Student: What surface of the target does this minibinder cover?

Tutor: The target is a Bacteroides 1,4-dihydroxy-2-naphthoyl-CoA hydrolase. The binder covers a strand near its N terminus, a neighbouring helix and the loop after that helix. Every structure here, and every gain, loss or tie, is computed rather than measured.

Student: The target sequence is: MGNLGIQYTYASSGRIEAVMPVDKRTRQPFGILHGGATLALAETVAGMGSILICEPDEIIVGMQVSGNHLSSAHEGDTVRAVGTIIHKGRSSHVWNVDVFTSTDKLISSIRVVNSVLKKK

The starting binder is: MNKSVTFTVTADENGKVTIDGKVSPTEDDGNNTTTMRVSPNTYTITIVKRRFRDMSKAEVMAYGRRLVESIVDYLKEHSSFAQ

Computed backbone of the complex, before any changes:
Amino acid sequence: MGNLGIQYTYASSGRIEAVMPVDKRTRQPFGILHGGATLALAETVAGMGSILICEPDEIIVGMQVSGNHLSSAHEGDTVRAVGTIIHKGRSSHVWNVDVFTSTDKLISSIRVVNSVLKKK
Amino acid sequence: MNKSVTFTVTADENGKVTIDGKVSPTEDDGNNTTTMRVSPNTYTITIVKRRFRDMSKAEVMAYGRRLVESIVDYLKEHSSFAQ
């Protein structure tokens, strides 16, 4: 997961944007972006977003990732993820992460739930 | 007047990470914002918190450094930073 070519392009409390290339690391054999790679992108984006809003003595643990793959992205493209916080609770964060092609076609809409825990 | 702390996070060609911080006064009310500007080997992270008004510069620096260290750890594990 660490070297999928993910690069952050914007970050603030409650909103994160990142890009990820569609290449051999992220594609299926037929040149279409793997749905699992899209979920990994969403988890990574939501994780960064939660870290930015947490206290230094807190850690973020992923609880759930679910969503819909609505269209395809093809090898050679670079997809863009936009994460927006929906719920900022005391012990949980809920993020929506929408993923777009370079031409702004929505290909996935993903919900990520993170738990917030205190460091021991 | 409130305080902000800005960290410049830089990775060299060997992946060594440097974190340099500076506390500055700010008119920003601080509605608890953290922003990050990105370039290939440099992240600039600015933190403003309402609670910083009641903290010393040293306390703000220590608070900010701990948060930025968590961000750097995450970037190393989940992005191309410092690779």

How do they meet?

Tutor: The binder's third strand pairs with the target's backbone at Ala11 and Ser13, while its second helix lies across target Tyr8, Met48, Ile51 and Leu52. Each round mutates the working design, the best binder so far, and is compared with it.

Student: What do Y63E and L67A do in round one?

Tutor: The pair ranks worse and is dropped. In the binder's second helix, Tyr63 hydrogen-bonds to target Glu55 and rests against Pro56, while Leu67 grazes target Ile51, Cys54 and Pro56. Neither replacement keeps a steady contact, and the strand pairing shifts. Glutamate may be repelled by Glu55, but the two mutations cannot be judged separately.

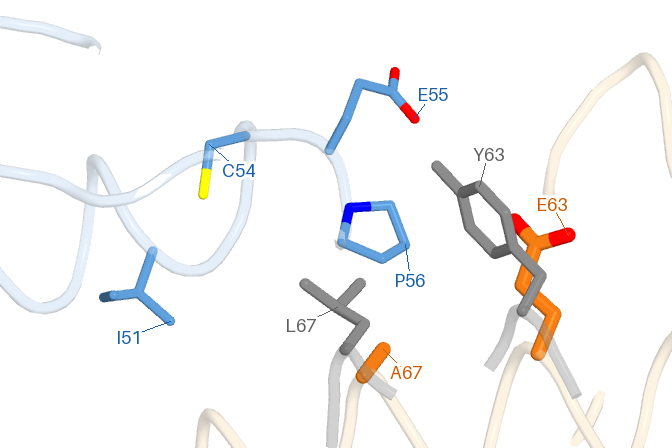
Y63E and L67A near target Ile51, Cys54, Glu55 and Pro56, with old side chains gray, new ones orange and target residues blue. Each close-up shows one of several predicted models, with close polar atoms joined by dashes; the text goes by what most predictions agree on, which may be fewer bonds.

Student: And N32P, in the third strand?

Tutor: It ranks about the same, so asparagine stays. Both residues only brush target Ser13, and proline also skims Lys88, so there seems little to lose here.

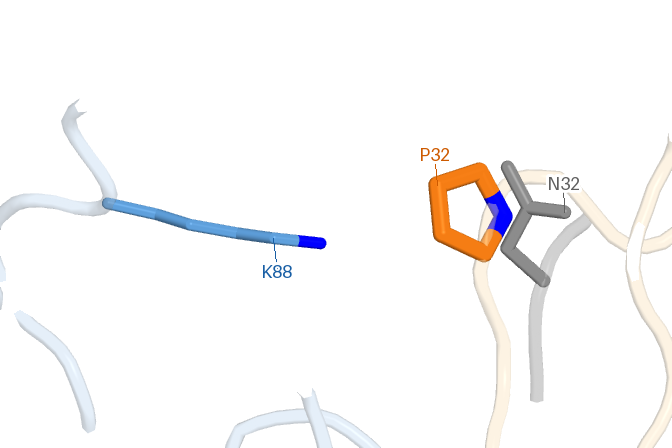
N32P beside target Lys88.

Student: What about T34V?

Tutor: The modelled interface is essentially unchanged, and threonine stays. Valine gives up a hydrogen bond to the backbone of target Leu52, but still touches that residue and keeps the strand paired with Ser13. The hydroxyl appears dispensable.

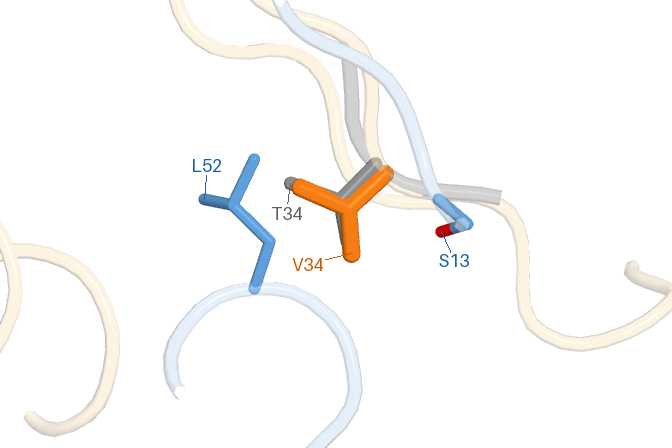
T34V with target Ser13 and Leu52.

Student: How does Y43W fare, in the fourth strand?

Tutor: It scores below the working design. Tryptophan makes fuller contact with target Tyr8 than tyrosine does, and the third strand changes its pairing. The larger ring may be awkward to accommodate despite the added contact.

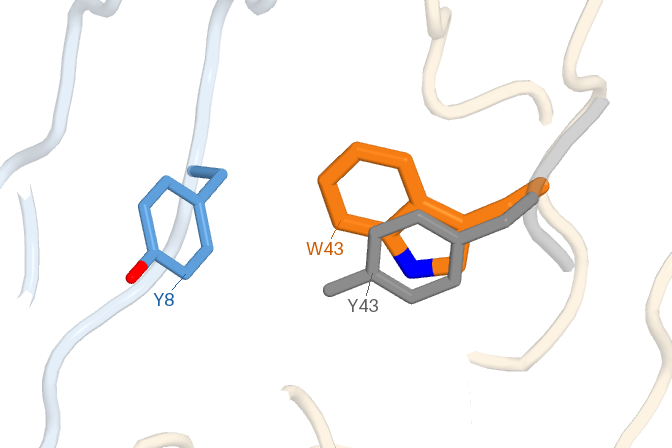
Y43W beside target Tyr8.

Student: Round five combines Y74N and H78L. What happens?

Tutor: The modelled interface deteriorates sharply. In the binder's second helix, Tyr74 lies over target Thr44, Gly47, Met48 and Ile51 and hydrogen-bonds to the Thr44 backbone, while His78 touches target Met1 and Thr44. The mutant cannot be placed reliably, so its contacts are unknown. Losing the broad tyrosine ring is a plausible cause, though either mutation could contribute.

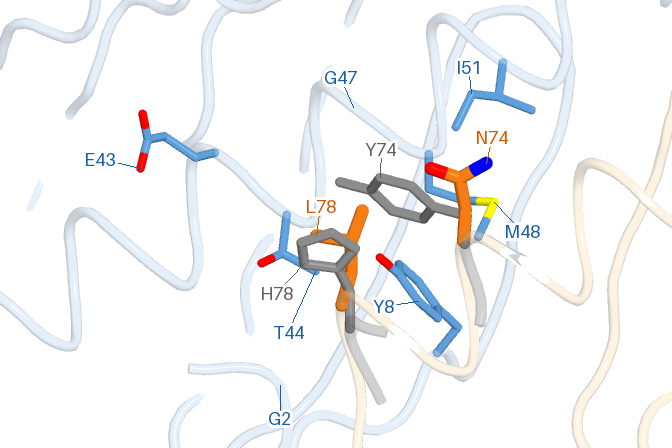
Y74N and H78L with target residues including Thr44, Gly47, Met48 and Ile51.

Student: What does T33I do?

Tutor: It is predicted to diminish binding. Threonine hardly reaches target Ser13, whereas isoleucine pairs with its backbone and touches Leu52. The binder strand slips by one residue, with positions 33 and 35 taking over the pairing from 34 and 36. These contacts do not clearly explain the decline.

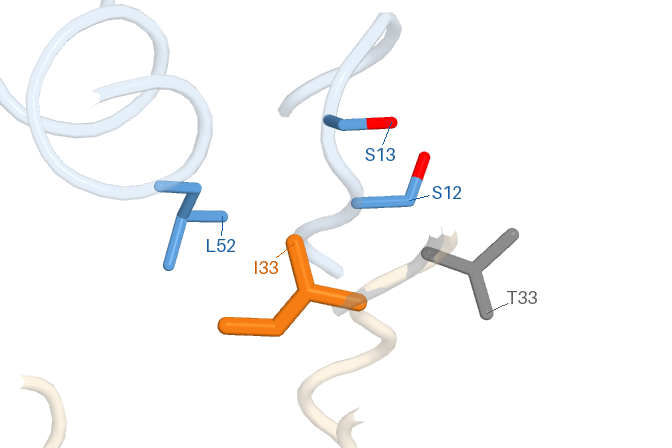
T33I with target Ser12, Ser13 and Leu52.

Student: And A58E with L67K, both in the second helix?

Tutor: The pair ranks better and enters the working design. Position 58 has no steady target contact before or after. Where leucine made only glancing contact, Lys67 touches target Leu52 and hydrogen-bonds to the backbones of Ile51, Leu52 and Cys54. The end of a helix exposes carbonyl oxygens, which suit a positive amine, so lysine is the likelier contributor, though it is not tested alone.

Binder Asn32 also gains hydrogen bonds to target Ser13, and Thr33 takes over the pairing there. Similar strand shifts accompany earlier losses, so the shift alone does not explain the gain.

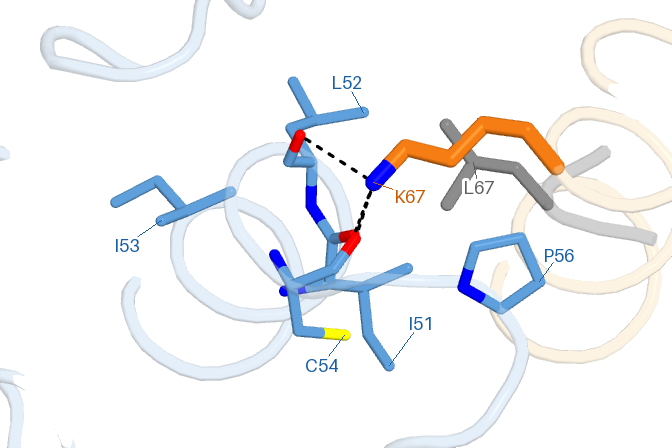
L67K with target Ile51, Leu52, Ile53, Cys54 and Pro56.

Student: What comes of T35V in round eight?

Tutor: The modelled interface improves, and valine is carried forward. Both residues pair with the backbone of target Ala11, but threonine touches Met48, whereas valine nestles against Ala11 and Leu52. Valine keeps the branched shape that strands favor, and a methyl in place of the hydroxyl probably suits these nonpolar neighbours.

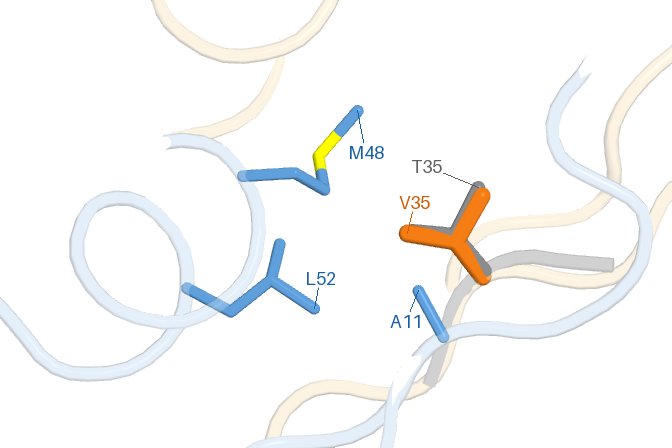
T35V with target Ala11, Met48 and Leu52.

Student: How about I71A?

Tutor: That ranks worse. Isoleucine reaches from the binder's second helix to target Met48 and Leu52, which alanine scarcely meets. Binder Lys67 also loses its bond to target Ile51. The shorter side chain probably leaves a gap over this hydrophobic patch.

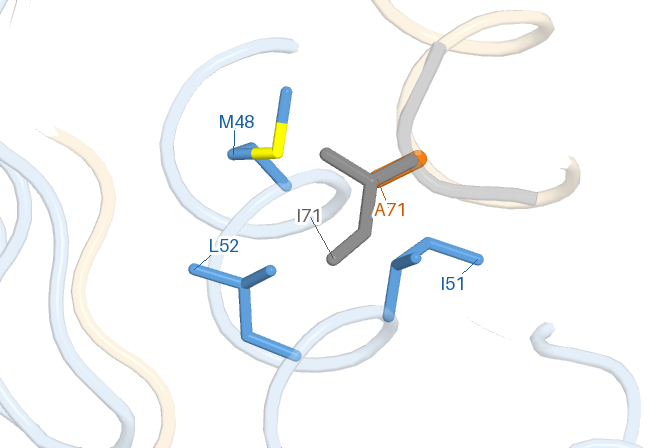
I71A with target Met48, Ile51 and Leu52.

Student: What happens with Y43N?

Tutor: It scores far below the working design. By now, binder Tyr43 leans on target Tyr8 and hydrogen-bonds to its backbone. Asparagine holds neither contact, and the third strand slides back toward its original pairing. Since tryptophan also lost, albeit in an earlier design, tyrosine's particular reach and hydroxyl may both matter.

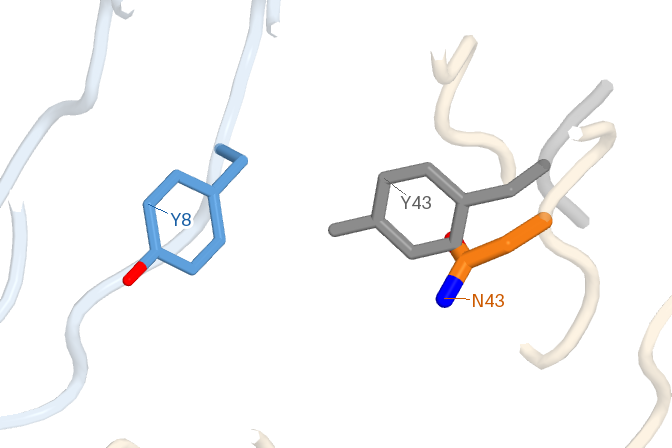
Y43N beside target Tyr8.

Student: And L75H, in the second helix?

Tutor: It is predicted to diminish binding greatly. Leucine bridges target Tyr8 and Met48, while histidine keeps only Met48. Binder Arg37 also loses its backbone pairing with target Thr9. A polar ring seems a poor match for this greasy spot.

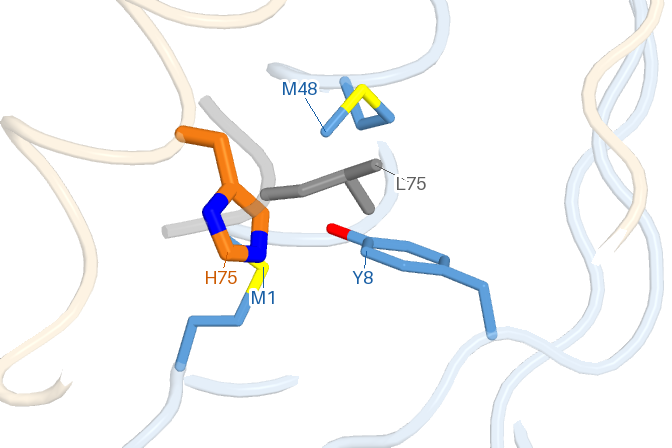
L75H with target Met1, Tyr8 and Met48.

Student: Round twelve pairs R37Y with L75V. How does that go?

Tutor: The modelled interface deteriorates. In the third strand, Arg37 hydrogen-bonds to target Gln7 and pairs with Thr9. Tyrosine lies along target Tyr8, Thr9 and Tyr10 but makes neither bond. Binder Val75 still touches target Tyr8 and Met48, perhaps less snugly than leucine. Either mutation could be responsible.

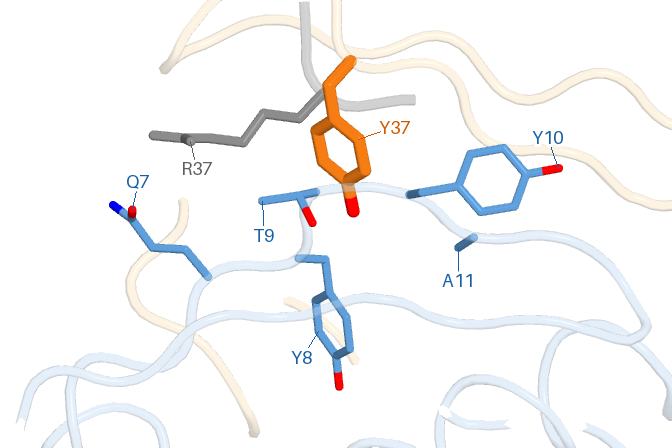
R37Y with target Gln7, Tyr8, Thr9, Tyr10 and Ala11.

Student: What about Y74F?

Tutor: It scores about level, so tyrosine stays. Phenylalanine lacks the hydrogen bond to the backbone of target Thr44, but still covers Gly47, Met48 and Ile51, and touches Tyr8 and Thr44. This suggests that the ring does most of the work, using the room that glycine leaves on the target helix.

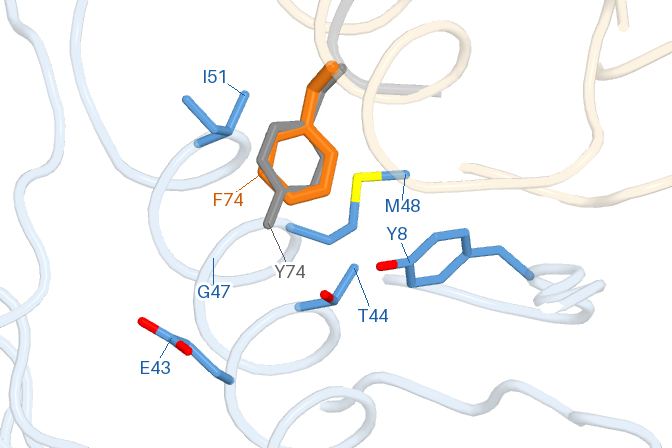
Y74F with target Tyr8, Glu43, Thr44, Gly47, Met48 and Ile51.

Student: How does L75Y compare?

Tutor: It ranks far worse. Tyrosine retains leucine's contacts with target Tyr8 and Met48, but the binder's third strand loses contacts with target Tyr8 and Tyr10. Its bulk may push that strand away. Together with histidine and valine, this points to a site selective for leucine's size and shape.

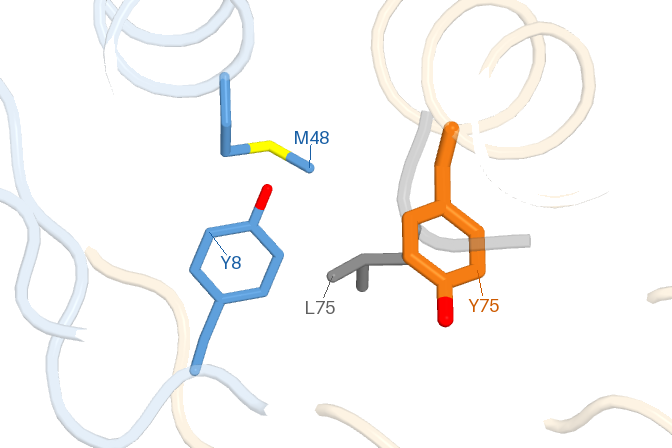
L75Y with target Tyr8 and Met48.

Student: And S80D, in the loop after that helix?

Tutor: Predicted binding is much the same, and serine stays. Aspartate preserves the backbone pairing with target Ile6 and a hydrogen bond to Gln7, while resting against Gln7 instead of Gly5. Binder Arg37 loses its hold on the target strand, and the contacts do not explain why that costs so little.

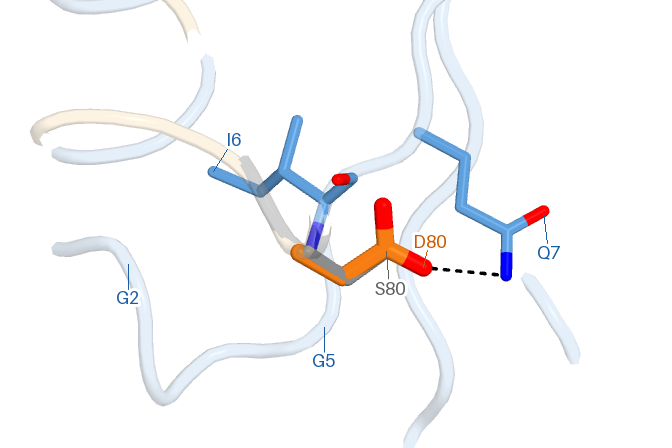
S80D with target Gly2, Gly5, Ile6 and Gln7.

Student: What does R37L do?

Tutor: It is predicted to boost binding and is kept. Leucine gives up arginine's hydrogen bond to target Gln7 and its contact with Tyr8, but settles against Gln7 and Thr9 and preserves the backbone pairing with Thr9. A compact nonpolar side chain may cover their carbon atoms at less cost than immobilizing a long, charged one.

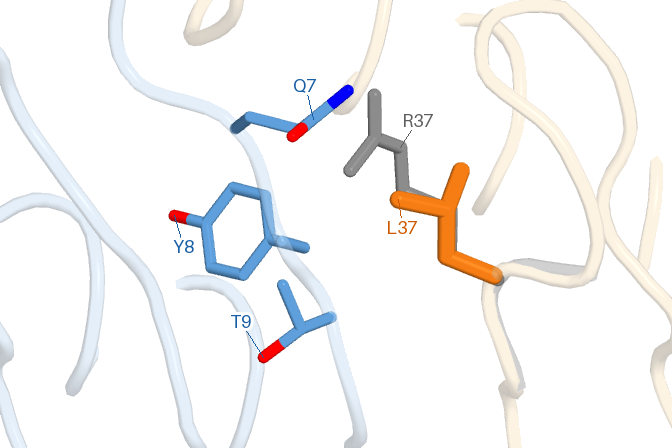
R37L with target Gln7, Tyr8 and Thr9.

Student: Which design is best overall?

Tutor: The one carrying T35V, R37L, A58E and L67K. It ranks far better than the start, and its interface is predicted with confidence.

Its sequence is: MNKSVTFTVTADENGKVTIDGKVSPTEDDGNNTTVMLVSPNTYTITIVKRRFRDMSKEEVMAYGRRKVESIVDYLKEHSSFAQ

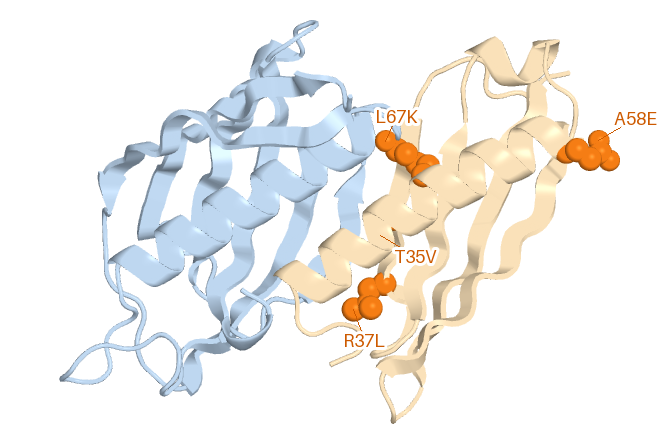
The final complex, with the target pale blue, the binder pale orange and side chains that differ from the start as orange spheres.

Student: So what does this target want from a binder?

Tutor: The predictions favor a strand paired with target Thr9, Ala11 and Ser13, with modest nonpolar side chains at binder positions 35 and 37, and Tyr43 alongside to meet target Tyr8.

On the binder's second helix, they favor Ile71, an aromatic ring at 74 and Leu75, which together cover the hydrophobic surface around target Met48 and Leu52. Polar contacts border that patch: binder Lys67 caps the target helix, Tyr63 hydrogen-bonds to target Glu55, and binder Lys49 and Arg51 form salt bridges with the same glutamate.

The mutations tried at binder positions 32, 34 and 80 make little difference. The predictions argue against shrinking Ile71, putting histidine or tyrosine at 75, or swapping Tyr43 for tryptophan or asparagine. Removing the rings at 63 or 74 also looks risky, though that evidence comes only from paired mutations.